# Side-chain substitutions in a nanobody modelled against a plant TIR-like protein

The starting design is a nanobody (VHH) that meets its target through all three CDR loops. The target is toll/interleukin-1 receptor-like protein isoform X2 from Myrtoideae, or possibly one domain of it. Every structure and outcome here is a model's prediction, untested by experiment. Numbering is sequential along each chain, with no antibody scheme applied.

Target: MATASSSSSSSSSCAAIPPWDYDVFISFRGDDSRAGFVSHLDRELRRKEVRVSIDYELERGEKIDSALERKIESSRIAIVVFSPKFADSTWCLWELSKILEMKHSRGQLVRPVFLGVEPSHVRKQTGVFAEIMVRHEEVFGDGSETVKKWRHALSEAANLSGWPLGNSLESELIQKIVEEVSSKLHRPYLDEASSHS

Starting design: QVQLQESGGGLVQAGGSLRLSCTTSGLTFLINAISWFRQAPGEEREFVGAIRLIGGSTDYADSVKGRFTISRDNAKNTFYLQMNSLKTEDTAVYYCAAVLNSKYGVTTKPDYWGQGTQVTVSS

Folding the sequences together gives this model.
């Protein structure tokens, strides 16, 4: 019963969609979150056999735009870790725009994490985000379409269902993320387990 | 991709002036800084100066301080190296290079280079 159903589902999936290289792509600002939150999230996801792509391998000098697009496109879920210095990096802003393009064109799941920042500050580009976005406008020109695209991407991502840190410990937040991700990825496994239980 | 194209090189007499241009294209929003380097025959490439896009701060090698100035045009896609009081030892191929923003922190190593433009200073 479950084996035959799983084979039928797999056959349909293989015919329509190729297997993903990764289950999760993590987008983050290294200065803020690399050594702490992101490294711990990566470890806990891997303990649950989640295939994780962490973006720090990209600094090894591959062609930037095609390699990034392929990593995002080949991931089932994109987790975006918003932190105080996230928007300082035009790389992070560009990466976010690409993630949202894949969400719109291919239905990729996108989940924001708010680490040391309020969701409303990201959504409205206030607080620490206000100053840096003005500095980008100074660099690229007032009315820059590139900066407008980044502002829209921040607002859109901040409106998605996600995980604010709030008053929780980071370890508690990581556990919640890992549980939700594992649940979404193991829905076929959960169905198979239900059949046997 | 970021592309860089230098222009404005040529022959100039000692004591003279020359302005080099570096035109940027492609993913220019990833550029953190534009740097100038030079390489004389048989020597290693040496740093000349740089300009950061945010804040516009500049830094120069000691050998060119007070003589060379880096600036950015109002169109924001061209950078200049103004070279004054030129000396024969300034003869070299001049390169502009782009340092990209890193998601991991600050880096100063150039990621993209132009093809270079020859500057020759005659006595």
């Amino acid at each position: 019963m479950a084996t035959a159903s799983s084979s039928s589902s797999s056959s349909s999936s293989c015919a329509a969609i190729p297997p993903w290289d990764y289950d999760v792509f993590i987008s983050f600002r290294g200065d803020d979150s690399r050594a702490g939150f992101v490294s711990h999230l990566d470890r806990e996801l891997r303990r649950k056999e989640v295939r994780v792509s962490i973006d720090y391998e990209l600094e090894r000098g591959e062609k930037i735009d095609s390699a990034l697009e392929r990593k995002i496109e080949s991931s089932r879920i994109a987790i975006v870790v918003f932190s105080p210095k996230f928007a300082d990096s035009t790389w992070c802003l560009w990466e976010l725009s690409k993630i949202l393009e894949m969400k719109h064109s291919r239905g990729q799941l996108v989940r924001p994490v708010f680490l040391g920042v309020e969701p409303s500050h990201v959504r409205k580009q206030t607080g620490v985000f206000a100053e840096i976005m003005v500095r980008h406008e100074e660099v690229f020109g007032d009315g820059s379409e590139t900066v407008k695209k980044w502002r829209h991407a921040l607002s859109e991502a901040a409106n998605l269902s996600g995980w604010p840190l709030g008053n929780s410990l980071e370890s508690e937040l990581i556990q919640k993320i890992v549980e939700e991700v594992s649940s979404k990825l193991h829905r076929p496994y959960l169905d198979e387990a239900s059949s046997h239980s | 991709q970021v592309q860089l194209q230098e222009s404005g090189g040529g022959l100039v007499q000692a004591g003279g002036s020359l302005r080099l241009s570096c035109t940027t294209s492609g993913l220019t929003f990833l550029i953190n800084a534009i740097s100038w380097f030079r390489q004389a025959p048989g020597e290693e490439r040496e740093f000349v100066g740089a300009i950061r896009l945010i804040g516009g701060s500049t830094d120069y090698a000691d050998s060119v301080k007070g003589r060379f100035t880096i600036s950015r045009d109002n169109a924001k896609n061209t950078f200049y190296l103004q070279m004054n009081s030129l000396k024969t030892e300034d003869t070299a191929v001049y390169y502009c290079a782009a340092v990209l923003n890193s998601k991991y922190g600050v880096t100063t190593k150039p990621d993209y280079w132009g093809q270079g433009t020859q500057v020759t200073v005659s006595s």

In CDR1, L27, F29 and L30 cover a largely aromatic patch formed by target W91, W94, F140, T146 and W150. L53 and I54 of CDR2 rest on the target helix bearing R135 and V139. In CDR3, K103 forms a salt bridge with target E95, while Y104 lies against target F28, R34, D55 and Y56. Each design modifies, and is compared with, the best so far, called the working design.

(1) Binding with F29→P/I54→R is predicted to worsen sharply. No reliable pose emerges. Proline lacks both the aromatic ring that reached target W94, F140 and W150 and a backbone NH, while arginine brings positive charge to a position beside target R135. Either change could be responsible.

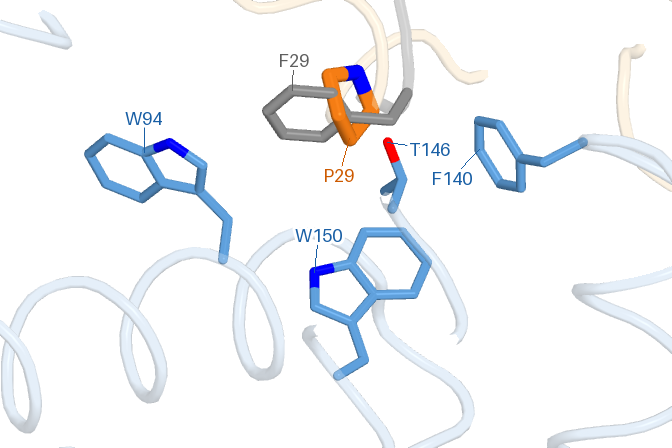
F29→P beside target W94, F140, T146 and W150, with the old side chain gray, the new one orange and target residues blue. Each close-up shows one of several predicted models, with close polar atoms joined by dashes; a bond that most other predictions lack is treated as absent in the text.

(2) Should K103→E/Y104→M be adopted, the target is expected to be held far more weakly. The model cannot place this binder with confidence. Glutamate would face target E95 with a like charge where lysine made a salt bridge, and methionine gives up the ring that lay against target F28 and Y56. The two effects cannot be separated.

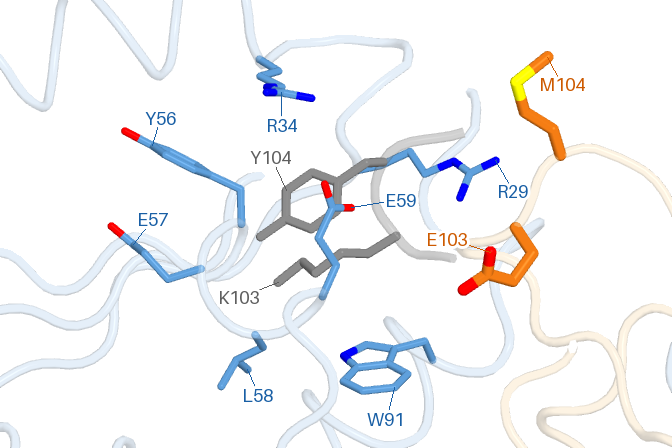
K103→E/Y104→M laid onto the earlier pose, near target R29, R34, Y56 and W91.

(3) The L30→F/Y104→G mutant is predicted to bind far less avidly than the working design. Its pose is uncertain. Phenylalanine may crowd the place leucine occupied against target W91 and W94, and glycine removes an entire contacting side chain while making CDR3 more flexible.

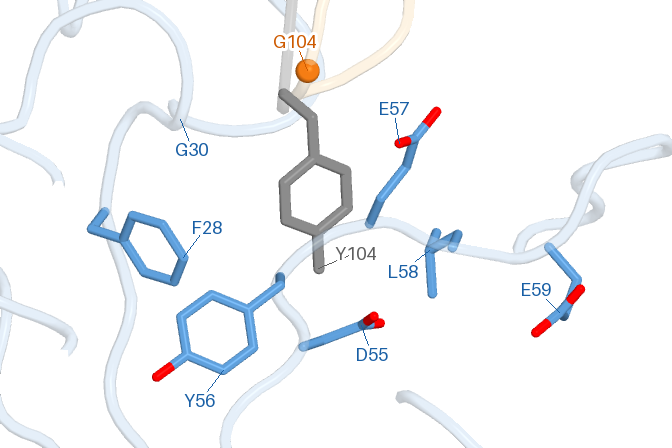
Y104→G with target F28, G30, D55 and Y56.

(4) In the model, T28→I/Y104→F appears to compromise binding. Binder T28 had no stable contact, whereas Y104 hydrogen-bonded to the backbone of target D55 and Y56. Losing the tyrosine hydroxyl may matter, but so may altering CDR1, and there is no dependable pose to decide between them.

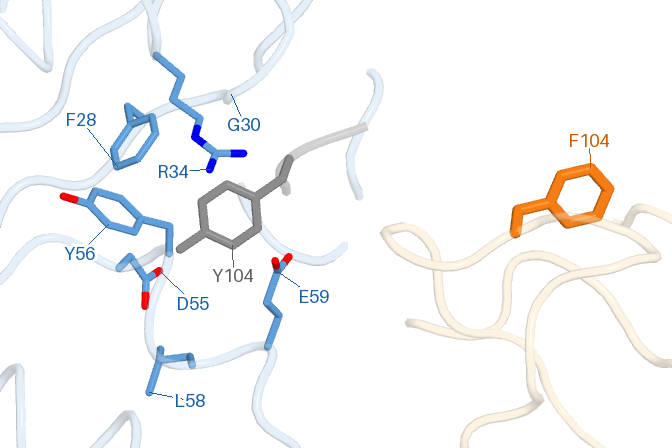
Y104→F laid onto the earlier pose, near target F28, R34, D55 and Y56.

(5) Predicted binding with F29→M worsens greatly. No convincing pose is found. Methionine is hydrophobic but slender and flexible, and probably cannot replace a flat ring among target W94, F140, T146 and W150.

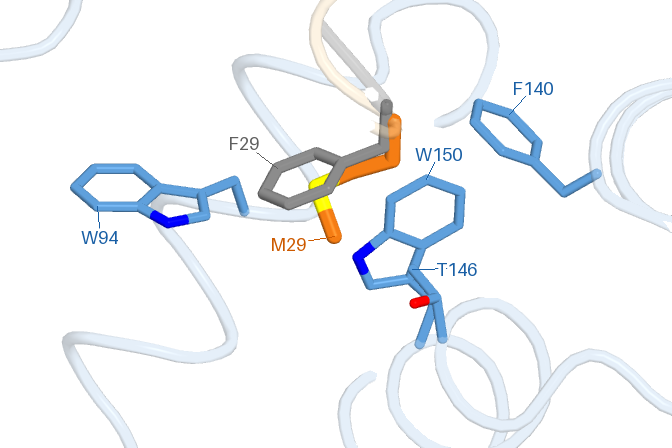
F29→M amid target W94, F140, T146 and W150.

(6) With F29→L, the target is expected to be held much more weakly. The pose is again unresolved. Together with methionine, the shorter, branched leucine suggests that this pocket needs the size and shape of phenylalanine as well as its hydrophobicity.

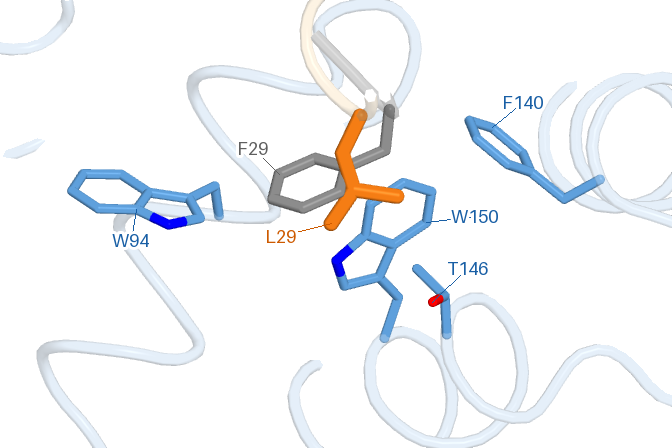
F29→L with target W94, F140, T146 and W150.

(7) The I54→Y mutant should, by computation, bind more avidly than the working design. Tyrosine keeps isoleucine's contacts with target R135 and V139, and also packs against and hydrogen-bonds to target H136. A long ring with a polar tip seems to suit this partly polar helix face. Binder L27, F29 and L30 also gain contact with target I64. Y54 is carried forward.

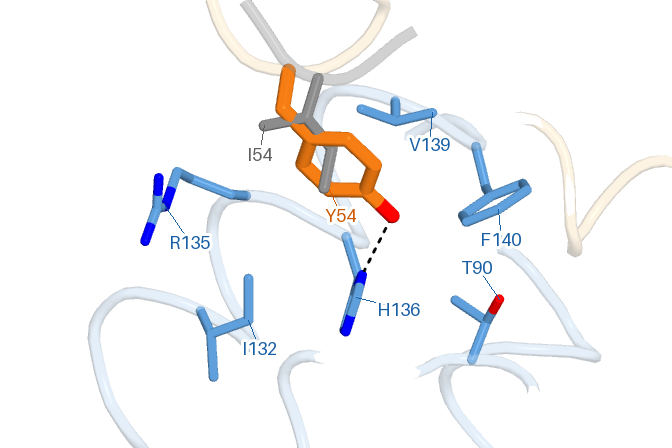
I54→Y against target R135, H136, V139 and F140.

(8) As modelled, Y54→H appears to compromise binding severely. No trustworthy pose remains. Histidine is aromatic and can form hydrogen bonds, but it is shorter and more polar, and may fail to cover target V139 while reaching H136.

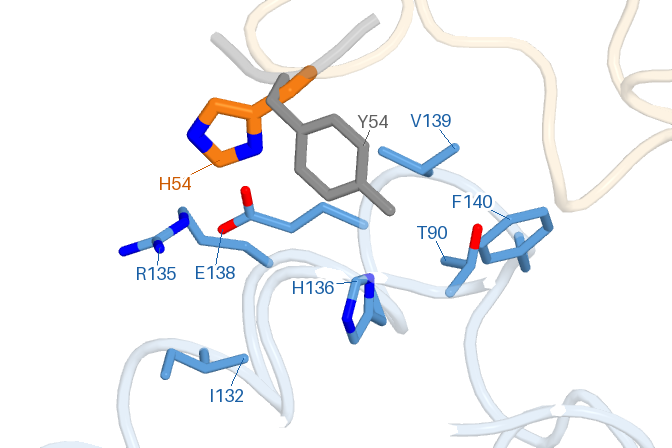
Y54→H near target R135, H136 and V139.

(9) Binding with Y54→S is computed to worsen markedly. The binder cannot be placed reliably. Serine retains a hydroxyl, but without the ring it presumably neither reaches target H136 nor packs along R135 and V139.

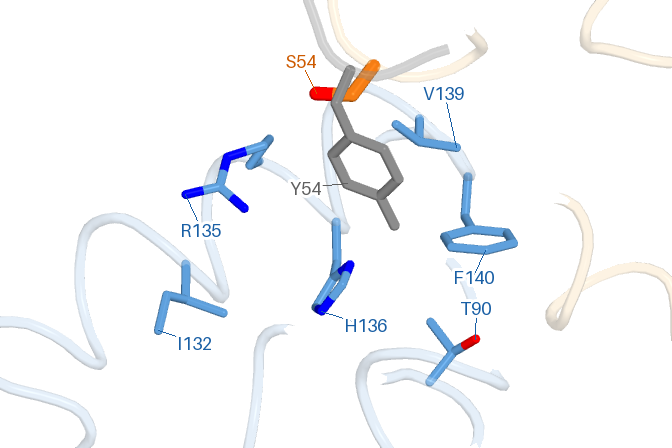
Y54→S with target R135, H136 and V139.

(10) Should L27→P/F29→V be adopted, the predicted hold on the target is far weaker. Proline loses leucine's contact with target I64. Valine keeps the backbone hydrogen bond to target T90 and touches F140, T146 and W150, but no longer meets I64 or W94. CDR1 seems to fill the patch less completely, although neither substitution can be blamed alone.

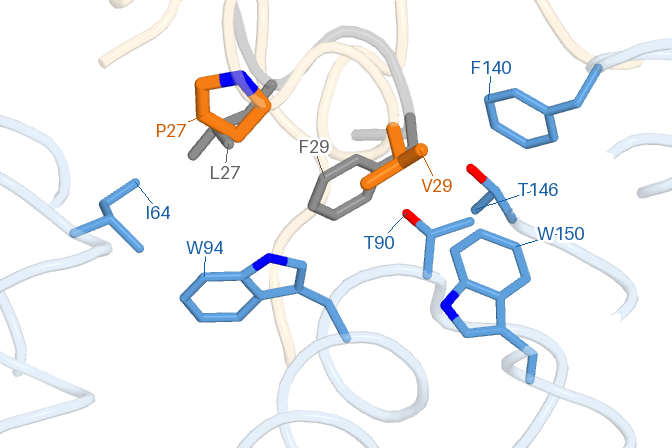
L27→P/F29→V with target I64, T90, W94, F140 and W150.

(11) The D111→Y mutant is expected to bind about as well as the working design. This CDR3 aspartate only grazes target R60 and G61, and tyrosine finds no lasting partner. Binder K103 gains a backbone hydrogen bond to target R29 while Y104 loses one to target D55. The working design keeps D111.

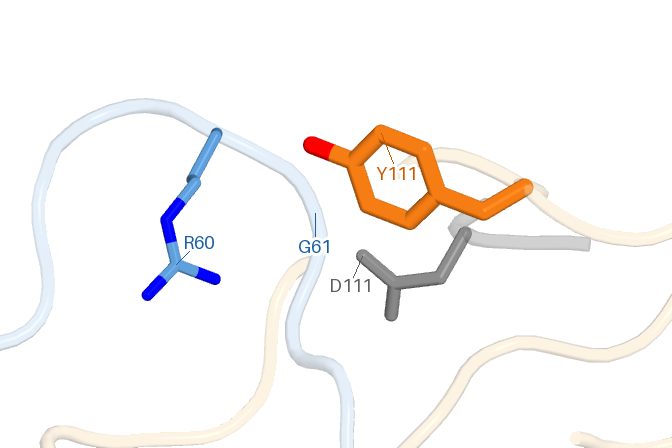
D111→Y near target R60 and G61.

(12) In the prediction, L53→I appears to impair binding. Both isomers pack against target V139, but framework R72 loses its hydrogen bond to that residue's backbone, and binder F29 loses contact with target I64. Branching nearer the backbone may shift how the nanobody sits.

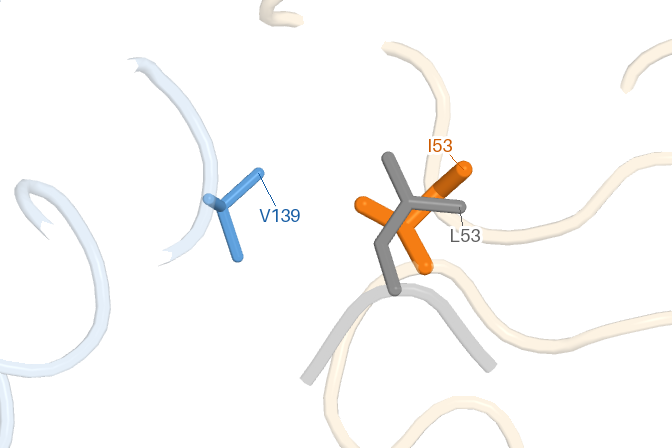
L53→I beside target V139.

(13) Predicted binding with D111→N holds. Asparagine gives up the faint contact with target R60 and G61 and makes no steady replacement, so the charge seems to contribute little. The substitution is not retained.

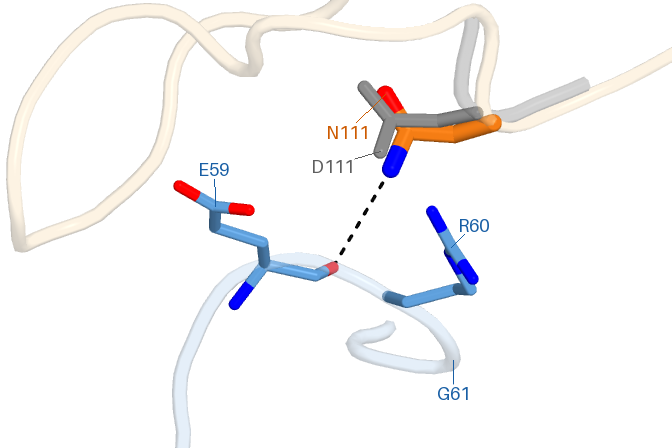
D111→N near target E59, R60 and G61.

(14) With L30→R, the target is predicted to be held far more weakly. Leucine packed against target I64 and W91, whereas arginine merely brushes K63 and I64. A charged side chain probably fits poorly on this hydrophobic surface, particularly near a target lysine.

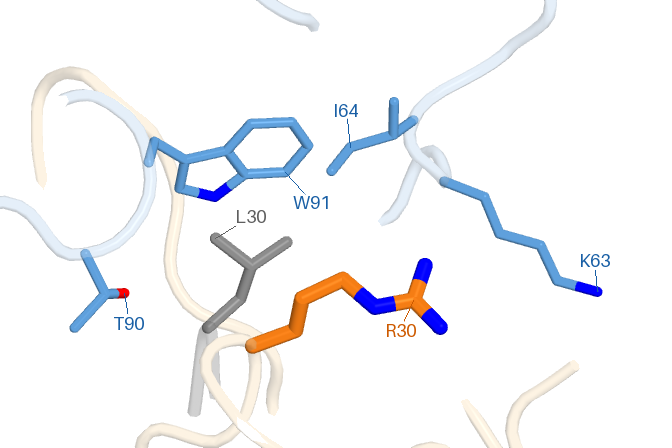
L30→R with target K63, I64, T90 and W91.

(15) The Y54→T/S102→T mutant is expected to bind much less avidly than the working design. T54 loses target H136 and scarcely reaches R135 and V139. In CDR3, T102 preserves the backbone hydrogen bonds to target R29 and S89 and adds contact with W91. The contacts, like the serine result, point to position 54 as the likelier cause.

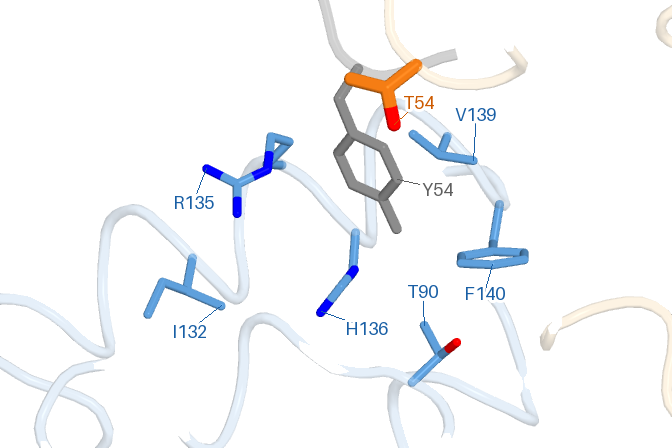
Y54→T near target R135, H136 and V139.

(16) In the model, S102→T/Y104→H appears to boost binding. T102 keeps the backbone hydrogen bonds to target R29 and S89. H104 touches only target F28, giving up tyrosine's contacts with G30, R34, L58 and E62 and its hydrogen bond to D55. In CDR1, L27 and L30 regain target W94, and F29 exchanges target I64 for T146. The local contacts do not explain the gain, though this reseating may contribute. Both substitutions enter the working design.

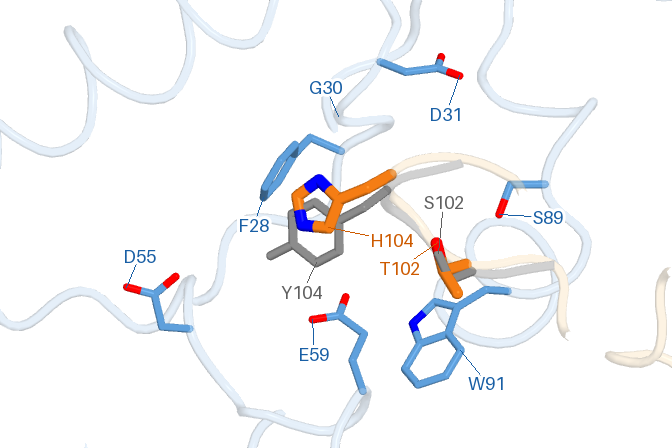
S102→T/Y104→H with target F28, G30, D55, S89 and W91.

(17) Binding with L30→Y is predicted to worsen. Tyrosine keeps target W91 but trades W94 for I64. Despite some new contacts elsewhere, binder L27 also loses target W94 and F29 loses target T146. The larger ring may displace CDR1 from its seat, and leucine stays.

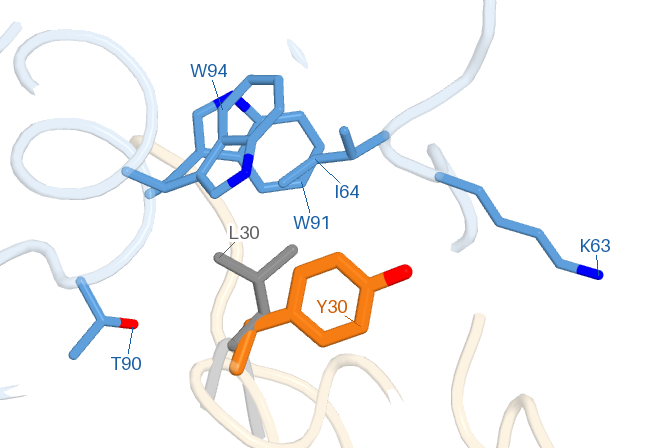
L30→Y among target K63, I64, W91 and W94.

(18) Should H104→Y be adopted, the target is expected to be held about equally tightly. Tyrosine touches target G30 in place of F28, and binder Q1, L27 and F29 lose contact with target K63, W94 and T146 respectively. Because this design keeps T102, it suggests that threonine supplied much of the gain in design 16, perhaps by stiffening CDR3, and that the reseating of CDR1 mattered little. H104 is retained.

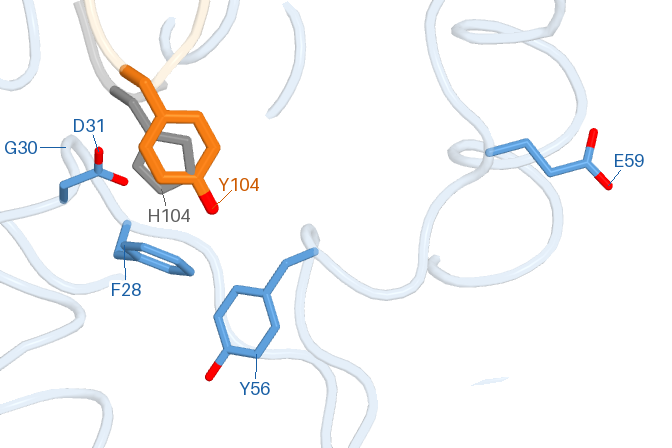
H104→Y near target F28, G30, D31 and Y56.

The best design overall is design 16, carrying I54→Y/S102→T/Y104→H. It is predicted to bind far better than the starting design, with moderate confidence in the modelled interface.

Final design: QVQLQESGGGLVQAGGSLRLSCTTSGLTFLINAISWFRQAPGEEREFVGAIRLYGGSTDYADSVKGRFTISRDNAKNTFYLQMNSLKTEDTAVYYCAAVLNTKHGVTTKPDYWGQGTQVTVSS

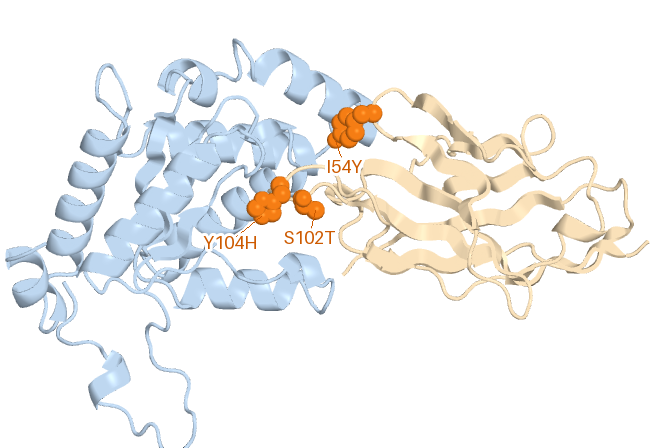
The final complex, with the target pale blue, the binder pale orange and side chains that differ from the start as orange spheres.

For this target, the predictions favor a hydrophobic CDR1, with phenylalanine at binder position 29 against target W94, F140, T146 and W150. Leucine is favored at 30, against target W91 and W94, and L27 completes the patch. On the target helix bearing R135, H136 and V139, they favor tyrosine at 54 and leucine at 53, with binder R72 hydrogen-bonding to the V139 backbone. In CDR3 they favor threonine at 102 and accept either histidine or tyrosine beside it at 104. Binder K103 pairs with target E95 and seems worth preserving, although it is never varied alone. Position 111 tolerates both replacements tried and gains from neither. The predictions argue against aliphatic side chains or methionine at 29, arginine or a bulky ring at 30, isoleucine at 53, and shorter polar residues at 54.